# Mutating a nanobody against a HicA family toxin

The starting design was a 113-residue nanobody (VHH) directed at a type II toxin-antitoxin system HicA family toxin from Brachyspira intermedia. All structures and binding effects here are computed estimates, untested by experiment.

Target sequence: MSKLILKDAKTIEKLLLLLELVQQRQKGSHAFYKHEDGRCTVITFHSSKVISRPLIRKILNEINLYVEEYNNLIEKL

Starting nanobody: QVQLQESGGGLVQPGGSLRLSCAASGTIRSIKFTGWYRQAPGKERELVASIDPKDSASYAESVEGRFTISRDNVKNTLYLQMNSLKPEDTAMYYCRDIQSNSWGQGTQVTVSS

Structure prediction before any mutation:
């Protein structure tokens, strides 16, 4: 299993947009994203700090993205 | 709904070649982030090759130099050219479309003398 690459919230947002998830609303620092097929997830924007490994893993599970797929895509953003 | 159908698997001797195809159909508009996975009996499914919208390919180390992924955007078809096949390449091969979260049913590749 490949090691999960850590990135900040802005980079994760680029990934979600690339995968055609669209921002539905923002509530404070929380931005909600949804795909036409019903997949959804939340990004919390807190400075330029990287998102923790458990939170990135949660996002990947919610959008059904494998770690290797994520790593390949995120390196190009 | 996206439907993926693999083909091109079979029995081949070591050193041989096979070309796998994955045709996408249904409500798909285009396959942008796609790849090939494989699963041997008793092992976890592993990523073999992937391709992005700019036709940039990535490969597992075990197949780099021997396998080539490509895509026909007009036909919405993904290909895997497999050369210099080894017994270790024996597995069920699946295509996947990331954006639609879709998998094919798989095509068997068996490399045996």
């Amino acid at each position: 299993m490949s090691k999960l690459i850590l990135k900040d919230a802005k980079t994760i947002e680029k990934l979600l947009l690339l995968l055609e998830l669209v921002q539905q609303r923002q509530k404070g620092s929380h931005a909600f994203y949804k795909h036409e097929d019903g997949r959804c997830t939340v990004i919390t924007f807190h400075s330029s700090k990287v998102i923790s490994r458990p939170l990135i893993r949660k996002i990947l599970n919610e959008i059904n993205l494998y770690v290797e797929e994520y790593n390949n895509l995120i390196e190009k953003l | 709904q996206v439907q993926l159908q693999e083909s091109g698997g079979g029995l081949v001797q070591p050193g041989g070649s096979l070309r796998l195809s994955c045709a996408a159909s249904g409500t798909i508009r285009s396959i942008k982030f796609t790849g090939w996975y494989r699963q041997a009996p008793g092992k976890e499914r592993e990523l073999v090759a992937s391709i992005d919208p700019k036709d940039s390919a990535s490969y597992a180390e075990s197949v780099e130099g021997r396998f080539t992924i490509s895509r026909d955007n007009v036909k919405n078809t993904l290909y895997l050219q497999m050369n210099s096949l080894k017994p270790e390449d024996t597995a069920m091969y699946y295509c996947r479309d990331i954006q639609s979260n879709s998998w094919g049913q798989g095509t068997q590749v068996t490399v045996s003398s």

Residues are numbered sequentially along each chain, not by an antibody scheme.

The nanobody sat against a helix of the target and its neighboring loops. In CDR3, Arg96 formed a salt bridge with the target's Glu69 and a hydrogen bond to its Asn64 backbone, while Gln99 reached toward target residues Leu18, Leu19 and Glu20. In CDR1, Phe33 lay on the target's Leu18 and Leu73, and Lys32 paired with its Glu20. CDR2 met the target's Asn72 and Lys76, and framework residues Tyr37, Leu47 and Trp103 touched its Glu69, Glu68 and Tyr66, respectively.

Each design added mutations to the running best, initially this starting sequence.

## Design 1: F33Y

In simulations of the complex, the F33Y variant was predicted to bind more favorably than the running best. Tyr33 in CDR1 rested on the target's Leu18 and Leu73, just as phenylalanine had. The nanobody's Asn101 gained contact with target Arg39, while some CDR3 packing was lost. The aromatic ring probably suited the leucine patch, but the contacts did not reveal why adding a hydroxyl helped. F33Y was carried forward.

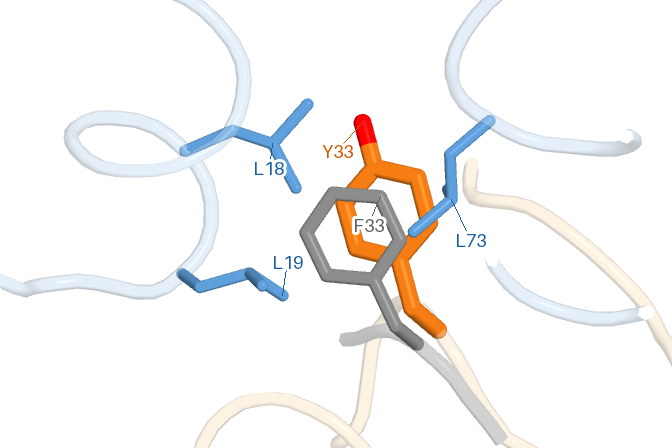
F33Y beside target Leu18, Leu19 and Leu73, with the old side chain in gray, the new one in orange and target residues in blue. Each close-up shows one of several predicted models, with close polar atoms joined by dashes; the description keeps to bonds found in a majority of the models.

## Design 2: R29N/D52L/R96G

For R29N/D52L/R96G, predicted affinity was far lower than for the running best. The mutations removed charged side chains that had paired with the target: Arg29 in CDR1 with Glu20, Asp52 in CDR2 with Lys76, and Arg96 in CDR3 with Glu69. The variant could not be placed reliably on the target. Losing those salt bridges was a plausible cause, though no single mutation could be blamed.

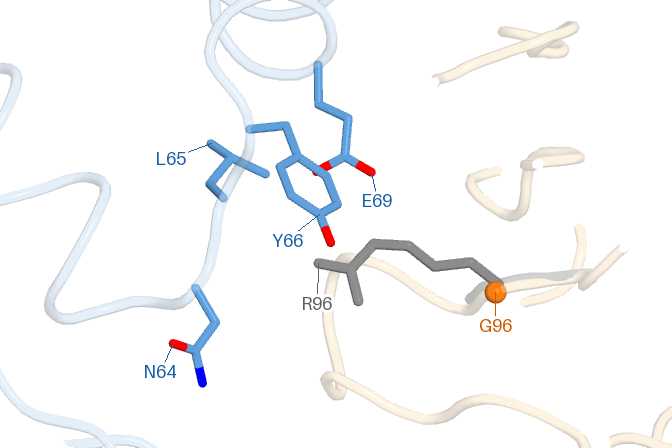
R96G, laid onto the earlier design's pose, near target Asn64, Tyr66 and Glu69.

## Design 3: S50Y/S56L/R96Y

Per the model, binding after S50Y/S56L/R96Y moved sharply downward. Ser50 and Ser56 in CDR2 had only grazed the target's Asn72 and Lys76, whereas Arg96 had held its Glu69 and Asn64 backbone. No dependable binding arrangement emerged. Tyrosine could not supply arginine's charge, and the bulkier CDR2 residues may also have crowded the helix.

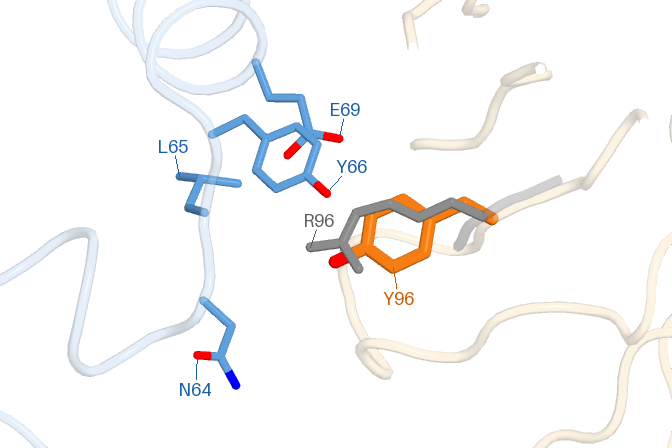
R96Y with target Asn64, Leu65, Tyr66 and Glu69.

## Design 4: K54L/Q99T/S100R

Making K54L/Q99T/S100R raised predicted binding. In CDR2, Lys54 had lacked a steady partner, but leucine settled against the target's Leu73 and Lys76. In CDR3, Thr99 gave up glutamine's hydrogen bond to the target's Leu18 backbone, packed against Leu19 and Glu20, and kept main-chain hydrogen bonds to His35 and Arg39. Arg100 formed a salt bridge with target Glu20, where serine had merely brushed Asp37 and Arg39.

The nanobody's Tyr33 also shifted from target Leu18 to Leu19 and gained a hydrogen bond to the Glu69 backbone. Added hydrophobic contact and charge pairing could both have helped, but this design did not separate them. All three mutations were kept.

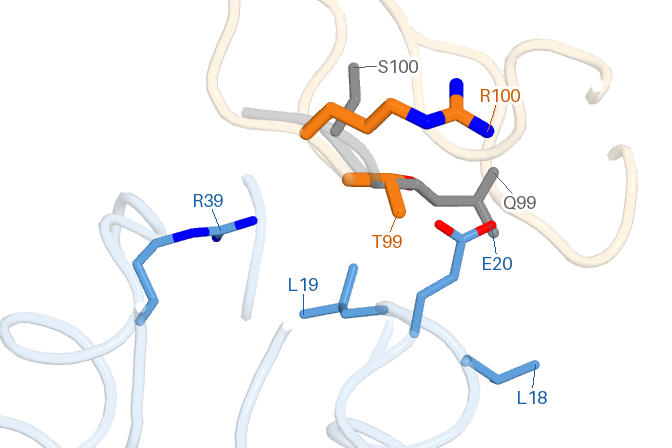
Q99T and S100R beside target Leu18, Leu19, Glu20 and Arg39.

## Design 5: N101E

The N101E variant was predicted to bind far less favorably than the running best. Asn101 in CDR3 had packed against and hydrogen-bonded to the target's Asn64, which glutamate hardly reached. The nanobody's Tyr33 and Thr99 also lost contact with target Leu19. A short, neutral amide seemed to fit here better than a longer, charged side chain.

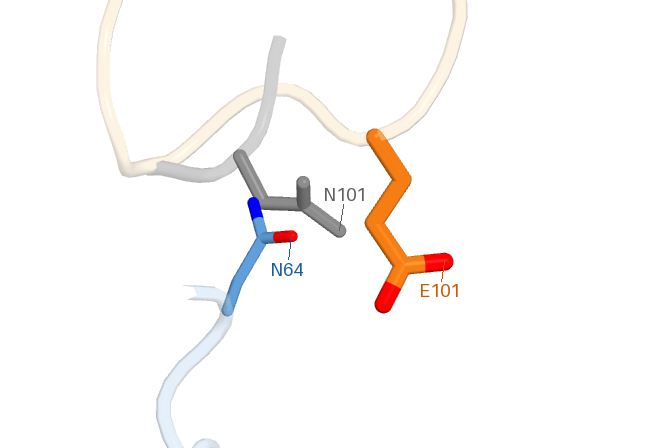
N101E near target Asn64, with the old binder laid onto the new pose.

## Design 6: Y33H/S58T/N101Y

Variant Y33H/S58T/N101Y had much lower computed affinity than the running best. Tyr33 had covered the target's Leu19, Glu69 and Leu73, Ser58 in CDR2 had touched its Asn72, and Asn101 had bonded to its Asn64. The model found no convincing complex. A smaller, more polar ring at 33 or a bulky one at 101 could have been responsible, but their effects could not be untangled from S58T.

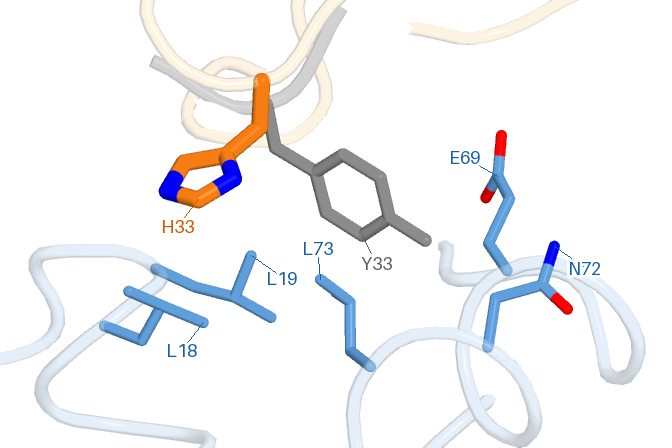
Y33H among target Leu18, Leu19, Glu69, Asn72 and Leu73.

## Design 7: R100I

Modeled binding after R100I fell steeply. Arginine's salt bridge with target Glu20 disappeared, and isoleucine found no lasting partner. The nanobody's Tyr33 slid back toward target Leu18, losing Leu19 and its hydrogen bond to the Glu69 backbone, and extra packing by Ile98 evidently did not compensate. This CDR3 position appeared to favor a positive charge facing the acidic loop residue.

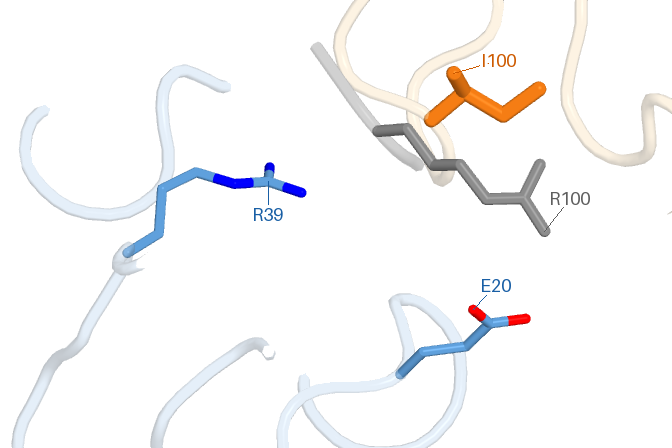
R100I near target Glu20 and Arg39.

## Design 8: R29K

With R29K, predicted binding stayed about where it was. Arg29 in CDR1 had formed salt bridges with the target's Glu20 and Glu36, while lysine made no persistent contact. Those bridges apparently contributed little, perhaps because exposed charges are already well accommodated by water. The running best kept arginine.

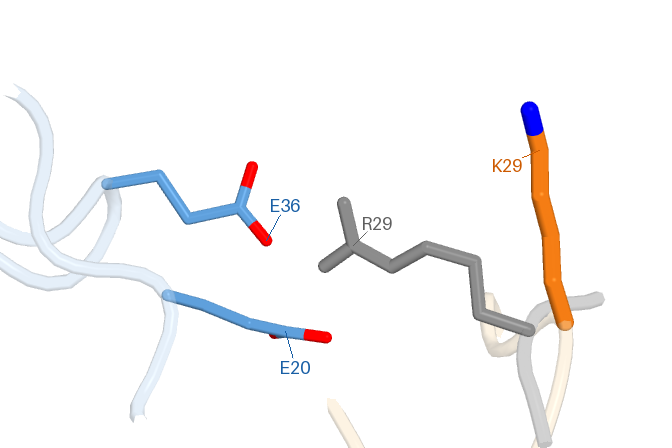
R29K near target Glu20 and Glu36.

## Design 9: R96D

In simulations, R96D was predicted to bind far less favorably than the running best. Arg96 had paired with the target's Glu69, leaned on Tyr66 and hydrogen-bonded to the Asn64 backbone. With aspartate, the nanobody's placement became uncertain. This lone mutation showed the position's importance in the model, probably because it removed those interactions and set a negative charge near the target's glutamate.

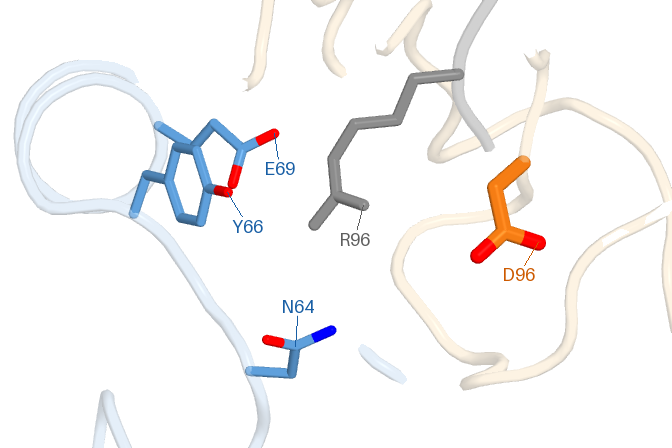
R96D with target Asn64, Tyr66 and Glu69.

## Design 10: T34M

For T34M, predicted affinity was higher than for the running best. Neither threonine nor methionine at this CDR1 position touched the target consistently, and the only contact change was the loss of the bridge between nanobody Arg29 and target Glu36. The contacts therefore did not explain the gain. Methionine may have supported the loop from within the nanobody, though that is speculation. T34M joined the running best.

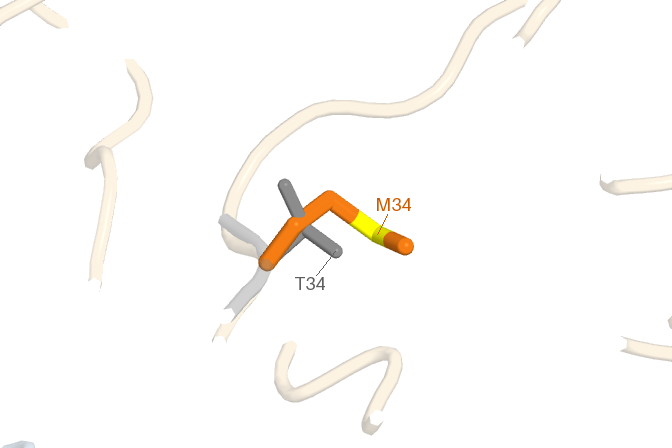
T34M, with no target residue close enough to be drawn.

## Design 11: N101M

Per the model, N101M sent binding sharply downward. Methionine packed against the target's Asn64 and Arg39, and the nanobody's Ser58 gained a hydrogen bond to target Lys76, but asparagine's hydrogen bond to Asn64 was gone. Glutamate had lost that bond too, suggesting that a well-placed polar interaction mattered more here than added contact.

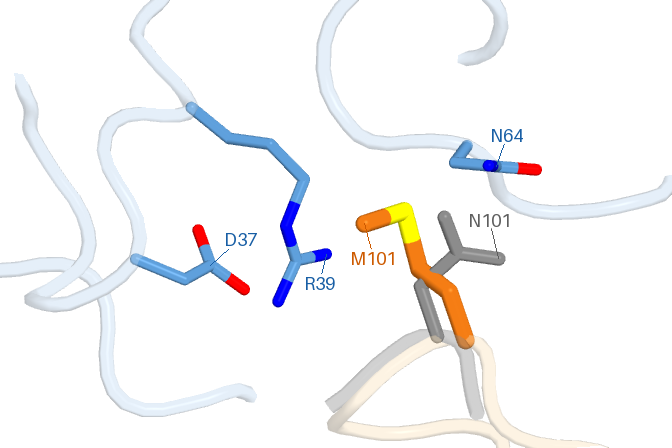
N101M beside target Asp37, Arg39 and Asn64.

## Design 12: S58D

Making S58D left expected binding essentially unchanged. Aspartate kept serine's contact with the target's Asn72 and added a salt bridge to Lys76. That lysine already had a partner in the nanobody's Asp52, and the cost of stripping water from another carboxylate may have offset any benefit. Ser58 stayed.

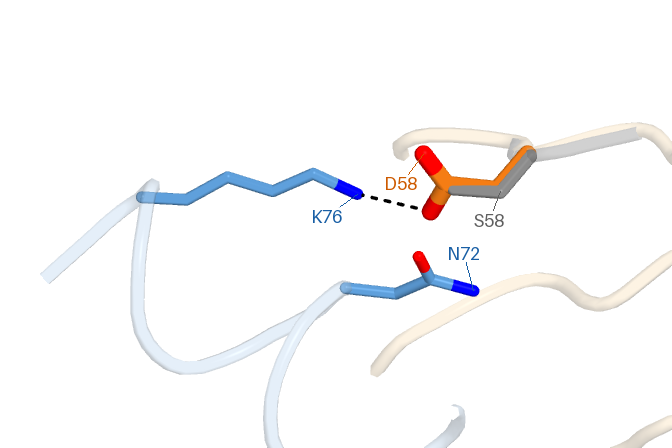
S58D next to target Asn72 and Lys76.

## Design 13: R100K

The R100K variant was predicted to bind about as favorably as the running best. Lysine preserved the salt bridge with target Glu20. Set beside the isoleucine result, this suggested that a long, positively charged side chain was what counted, with no special need for arginine's guanidinium group. Arg100 was retained.

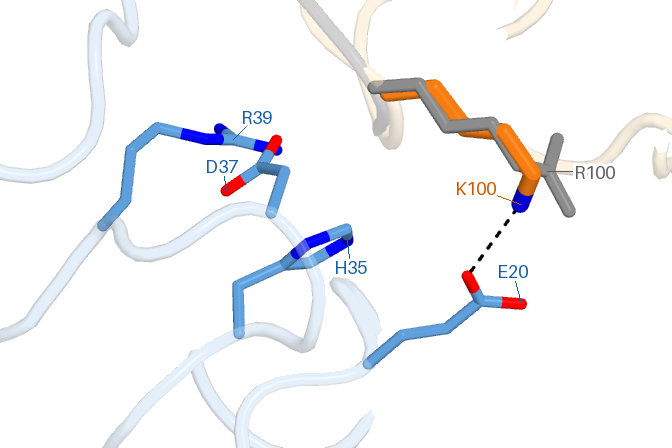
R100K with target Glu20, His35, Asp37 and Arg39.

## Design 14: Y33K/R96Q/I98K

Computed affinity for Y33K/R96Q/I98K was far below that of the running best. Tyr33, Arg96 and Ile98 had all contacted the target's Glu69, and without them no trustworthy pose was found. Introducing lysines near that glutamate did not rescue the interface, which suggested that shape and placement mattered as well as charge. The individual effects remained unresolved.

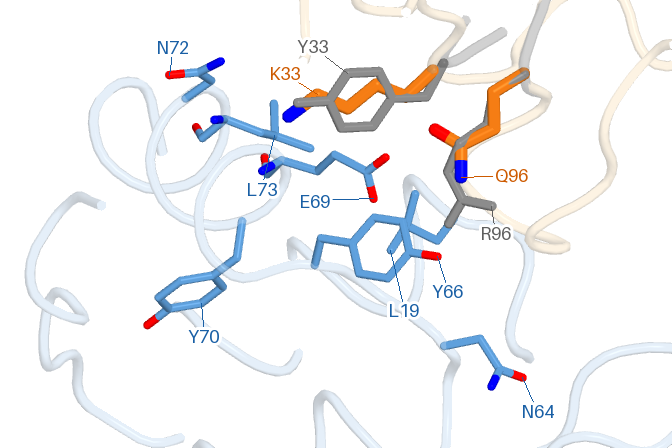
Y33K and R96Q, laid onto the earlier design's pose, near target Leu19, Asn64, Tyr66, Glu69 and Leu73.

## Design 15: I98H

After I98H, modeled binding dropped a long way. Ile98 in CDR3 had simply packed against the target's Glu69, yet histidine left the complex without a well-defined arrangement. A branched hydrocarbon can lie snugly along the nonpolar stem of a glutamate, and a flat, polar ring may have fitted that space poorly.

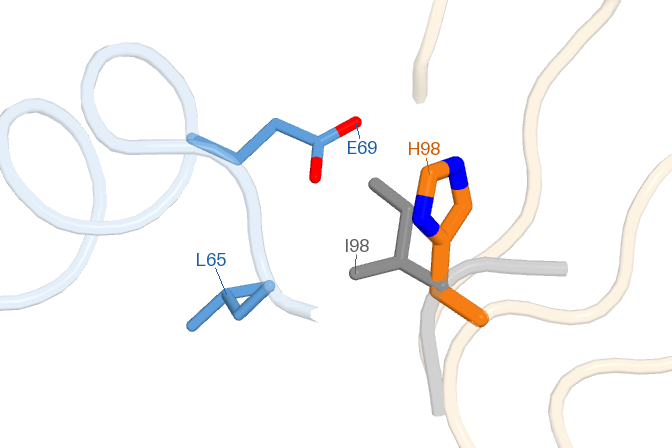
I98H beside target Leu65 and Glu69.

## Design 16: R96L

Making R96L greatly weakened predicted binding. Leucine could offer neither the salt bridge to target Glu69 nor the hydrogen bond to the Asn64 backbone, and the model could not settle on a pose. Since a neutral replacement fared badly too, charge repulsion was unlikely to be the whole story for aspartate. Arginine's reach, charge and hydrogen bonding were probably what the site needed.

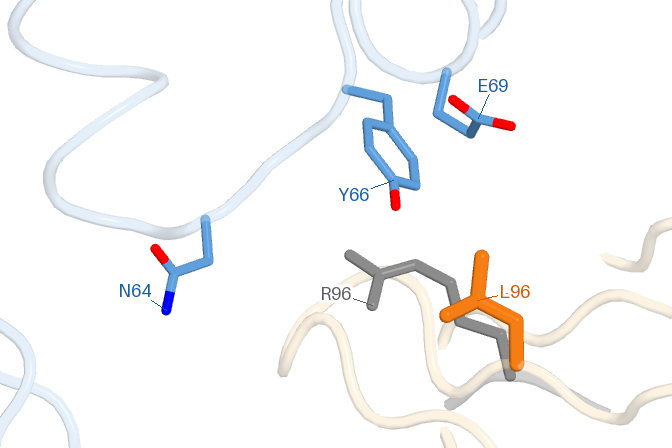
R96L facing target Asn64, Tyr66 and Glu69.

## Design 17: R100S

In the simulated complex, R100S was predicted to bind less favorably than the running best. Restoring the original serine removed the bridge to target Glu20 and left only glancing contact with Asp37 and Arg39. The nanobody's Leu54 lost contact with target Leu18, while Arg29 regained its bridge to target Glu36. This reversion supported a contribution from Arg100 itself. The penalty was milder than with isoleucine, perhaps because a small polar residue was easier to accommodate.

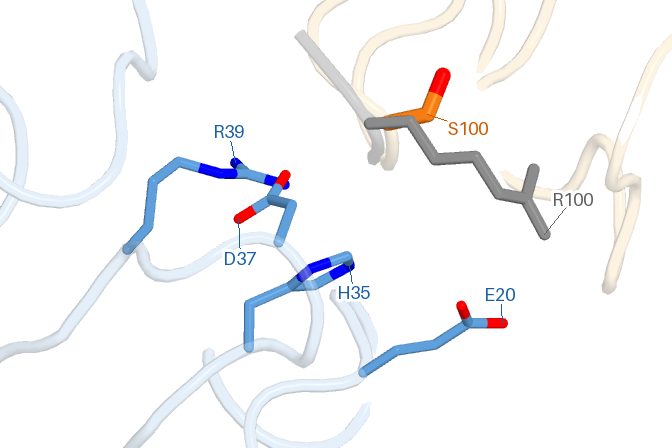
R100S near target Glu20, His35, Asp37 and Arg39.

## Design 18: T99Q

Variant T99Q had far lower predicted affinity than the running best. The original glutamine recovered its hydrogen bond to the target's Leu18 backbone and still packed against Leu19 and Glu20. Elsewhere, however, the nanobody's Lys32 lost packing on Glu20, Tyr33 lost Leu19, and Asn101 lost its hydrogen bond to Asn64. Compact threonine seemed to let its neighbors sit better, at least in this background.

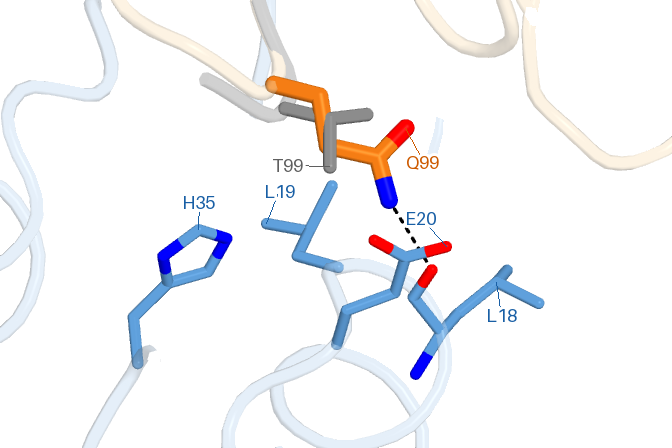
T99Q with target Leu18, Leu19, Glu20 and His35.

## Design 19: Y33K/R96Y/T99Y

Per the model, binding after Y33K/R96Y/T99Y moved far downward. The mutations replaced the ring on the target's Leu19 and Leu73, the arginine paired with its Glu69, and the small threonine beside its Leu19 and Glu20. No credible placement remained. Earlier single mutations made positions 96 and 99 likely suspects, but the blame could not be apportioned.

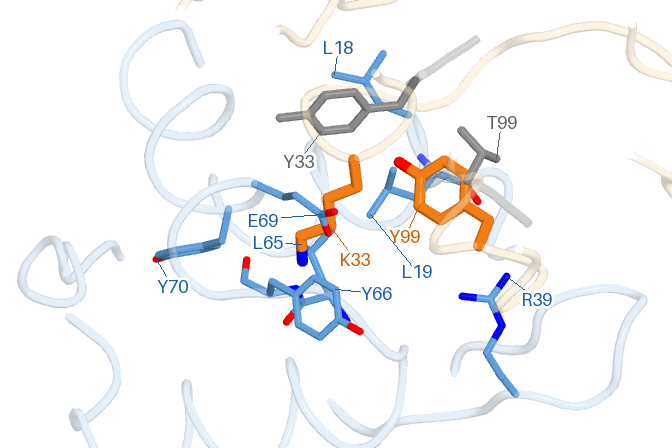
T99Y and Y33K, laid onto the earlier design's pose, near target Leu18, Leu19, Arg39, Tyr66 and Glu69.

## The best design and what this target wants

The best overall was Design 10, carrying F33Y/T34M/K54L/Q99T/S100R. It was predicted to bind far better than the start, with a confidently modeled interface.

Final nanobody: QVQLQESGGGLVQPGGSLRLSCAASGTIRSIKYMGWYRQAPGKERELVASIDPLDSASYAESVEGRFTISRDNVKNTLYLQMNSLKPEDTAMYYCRDITRNSWGQGTQVTVSS

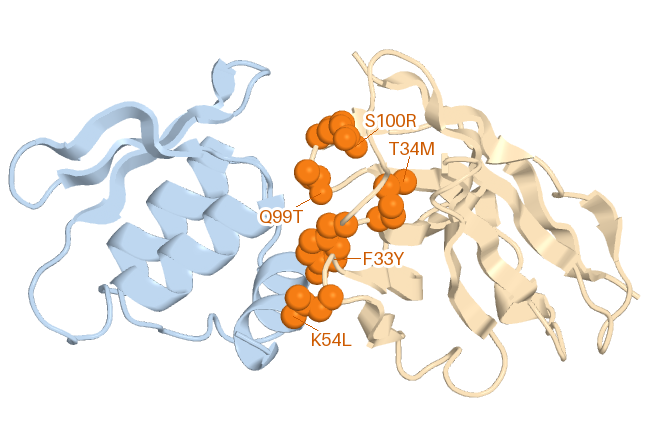
The final complex, with the target in pale blue, the nanobody in pale orange and side chains that differ from the start as orange spheres.

The predictions favored an interface built around the target's Glu69. The nanobody's Arg96 paired with it while reaching the Asn64 backbone, and Ile98 supplied nonpolar packing. Every design that replaced either fared far worse in the model. The rest of CDR3 did best with compact threonine at 99, arginine or lysine at 100 facing target Glu20, and asparagine at 101 to hydrogen-bond with target Asn64.

For the target's patch of Leu18, Leu19 and Leu73, the predictions favored tyrosine at nanobody position 33. Leu54 also covered part of that patch, though its contribution was never isolated. Methionine was preferred at 34 despite making no steady target contact.

The predictions argued against removing the positive charge at 96 or 100, putting histidine at 98, or lengthening the side chains at 99 and 101. Peripheral salt bridges from positions 29 and 58 made little computed difference, so the model favored preserving the central fit over collecting extra contacts.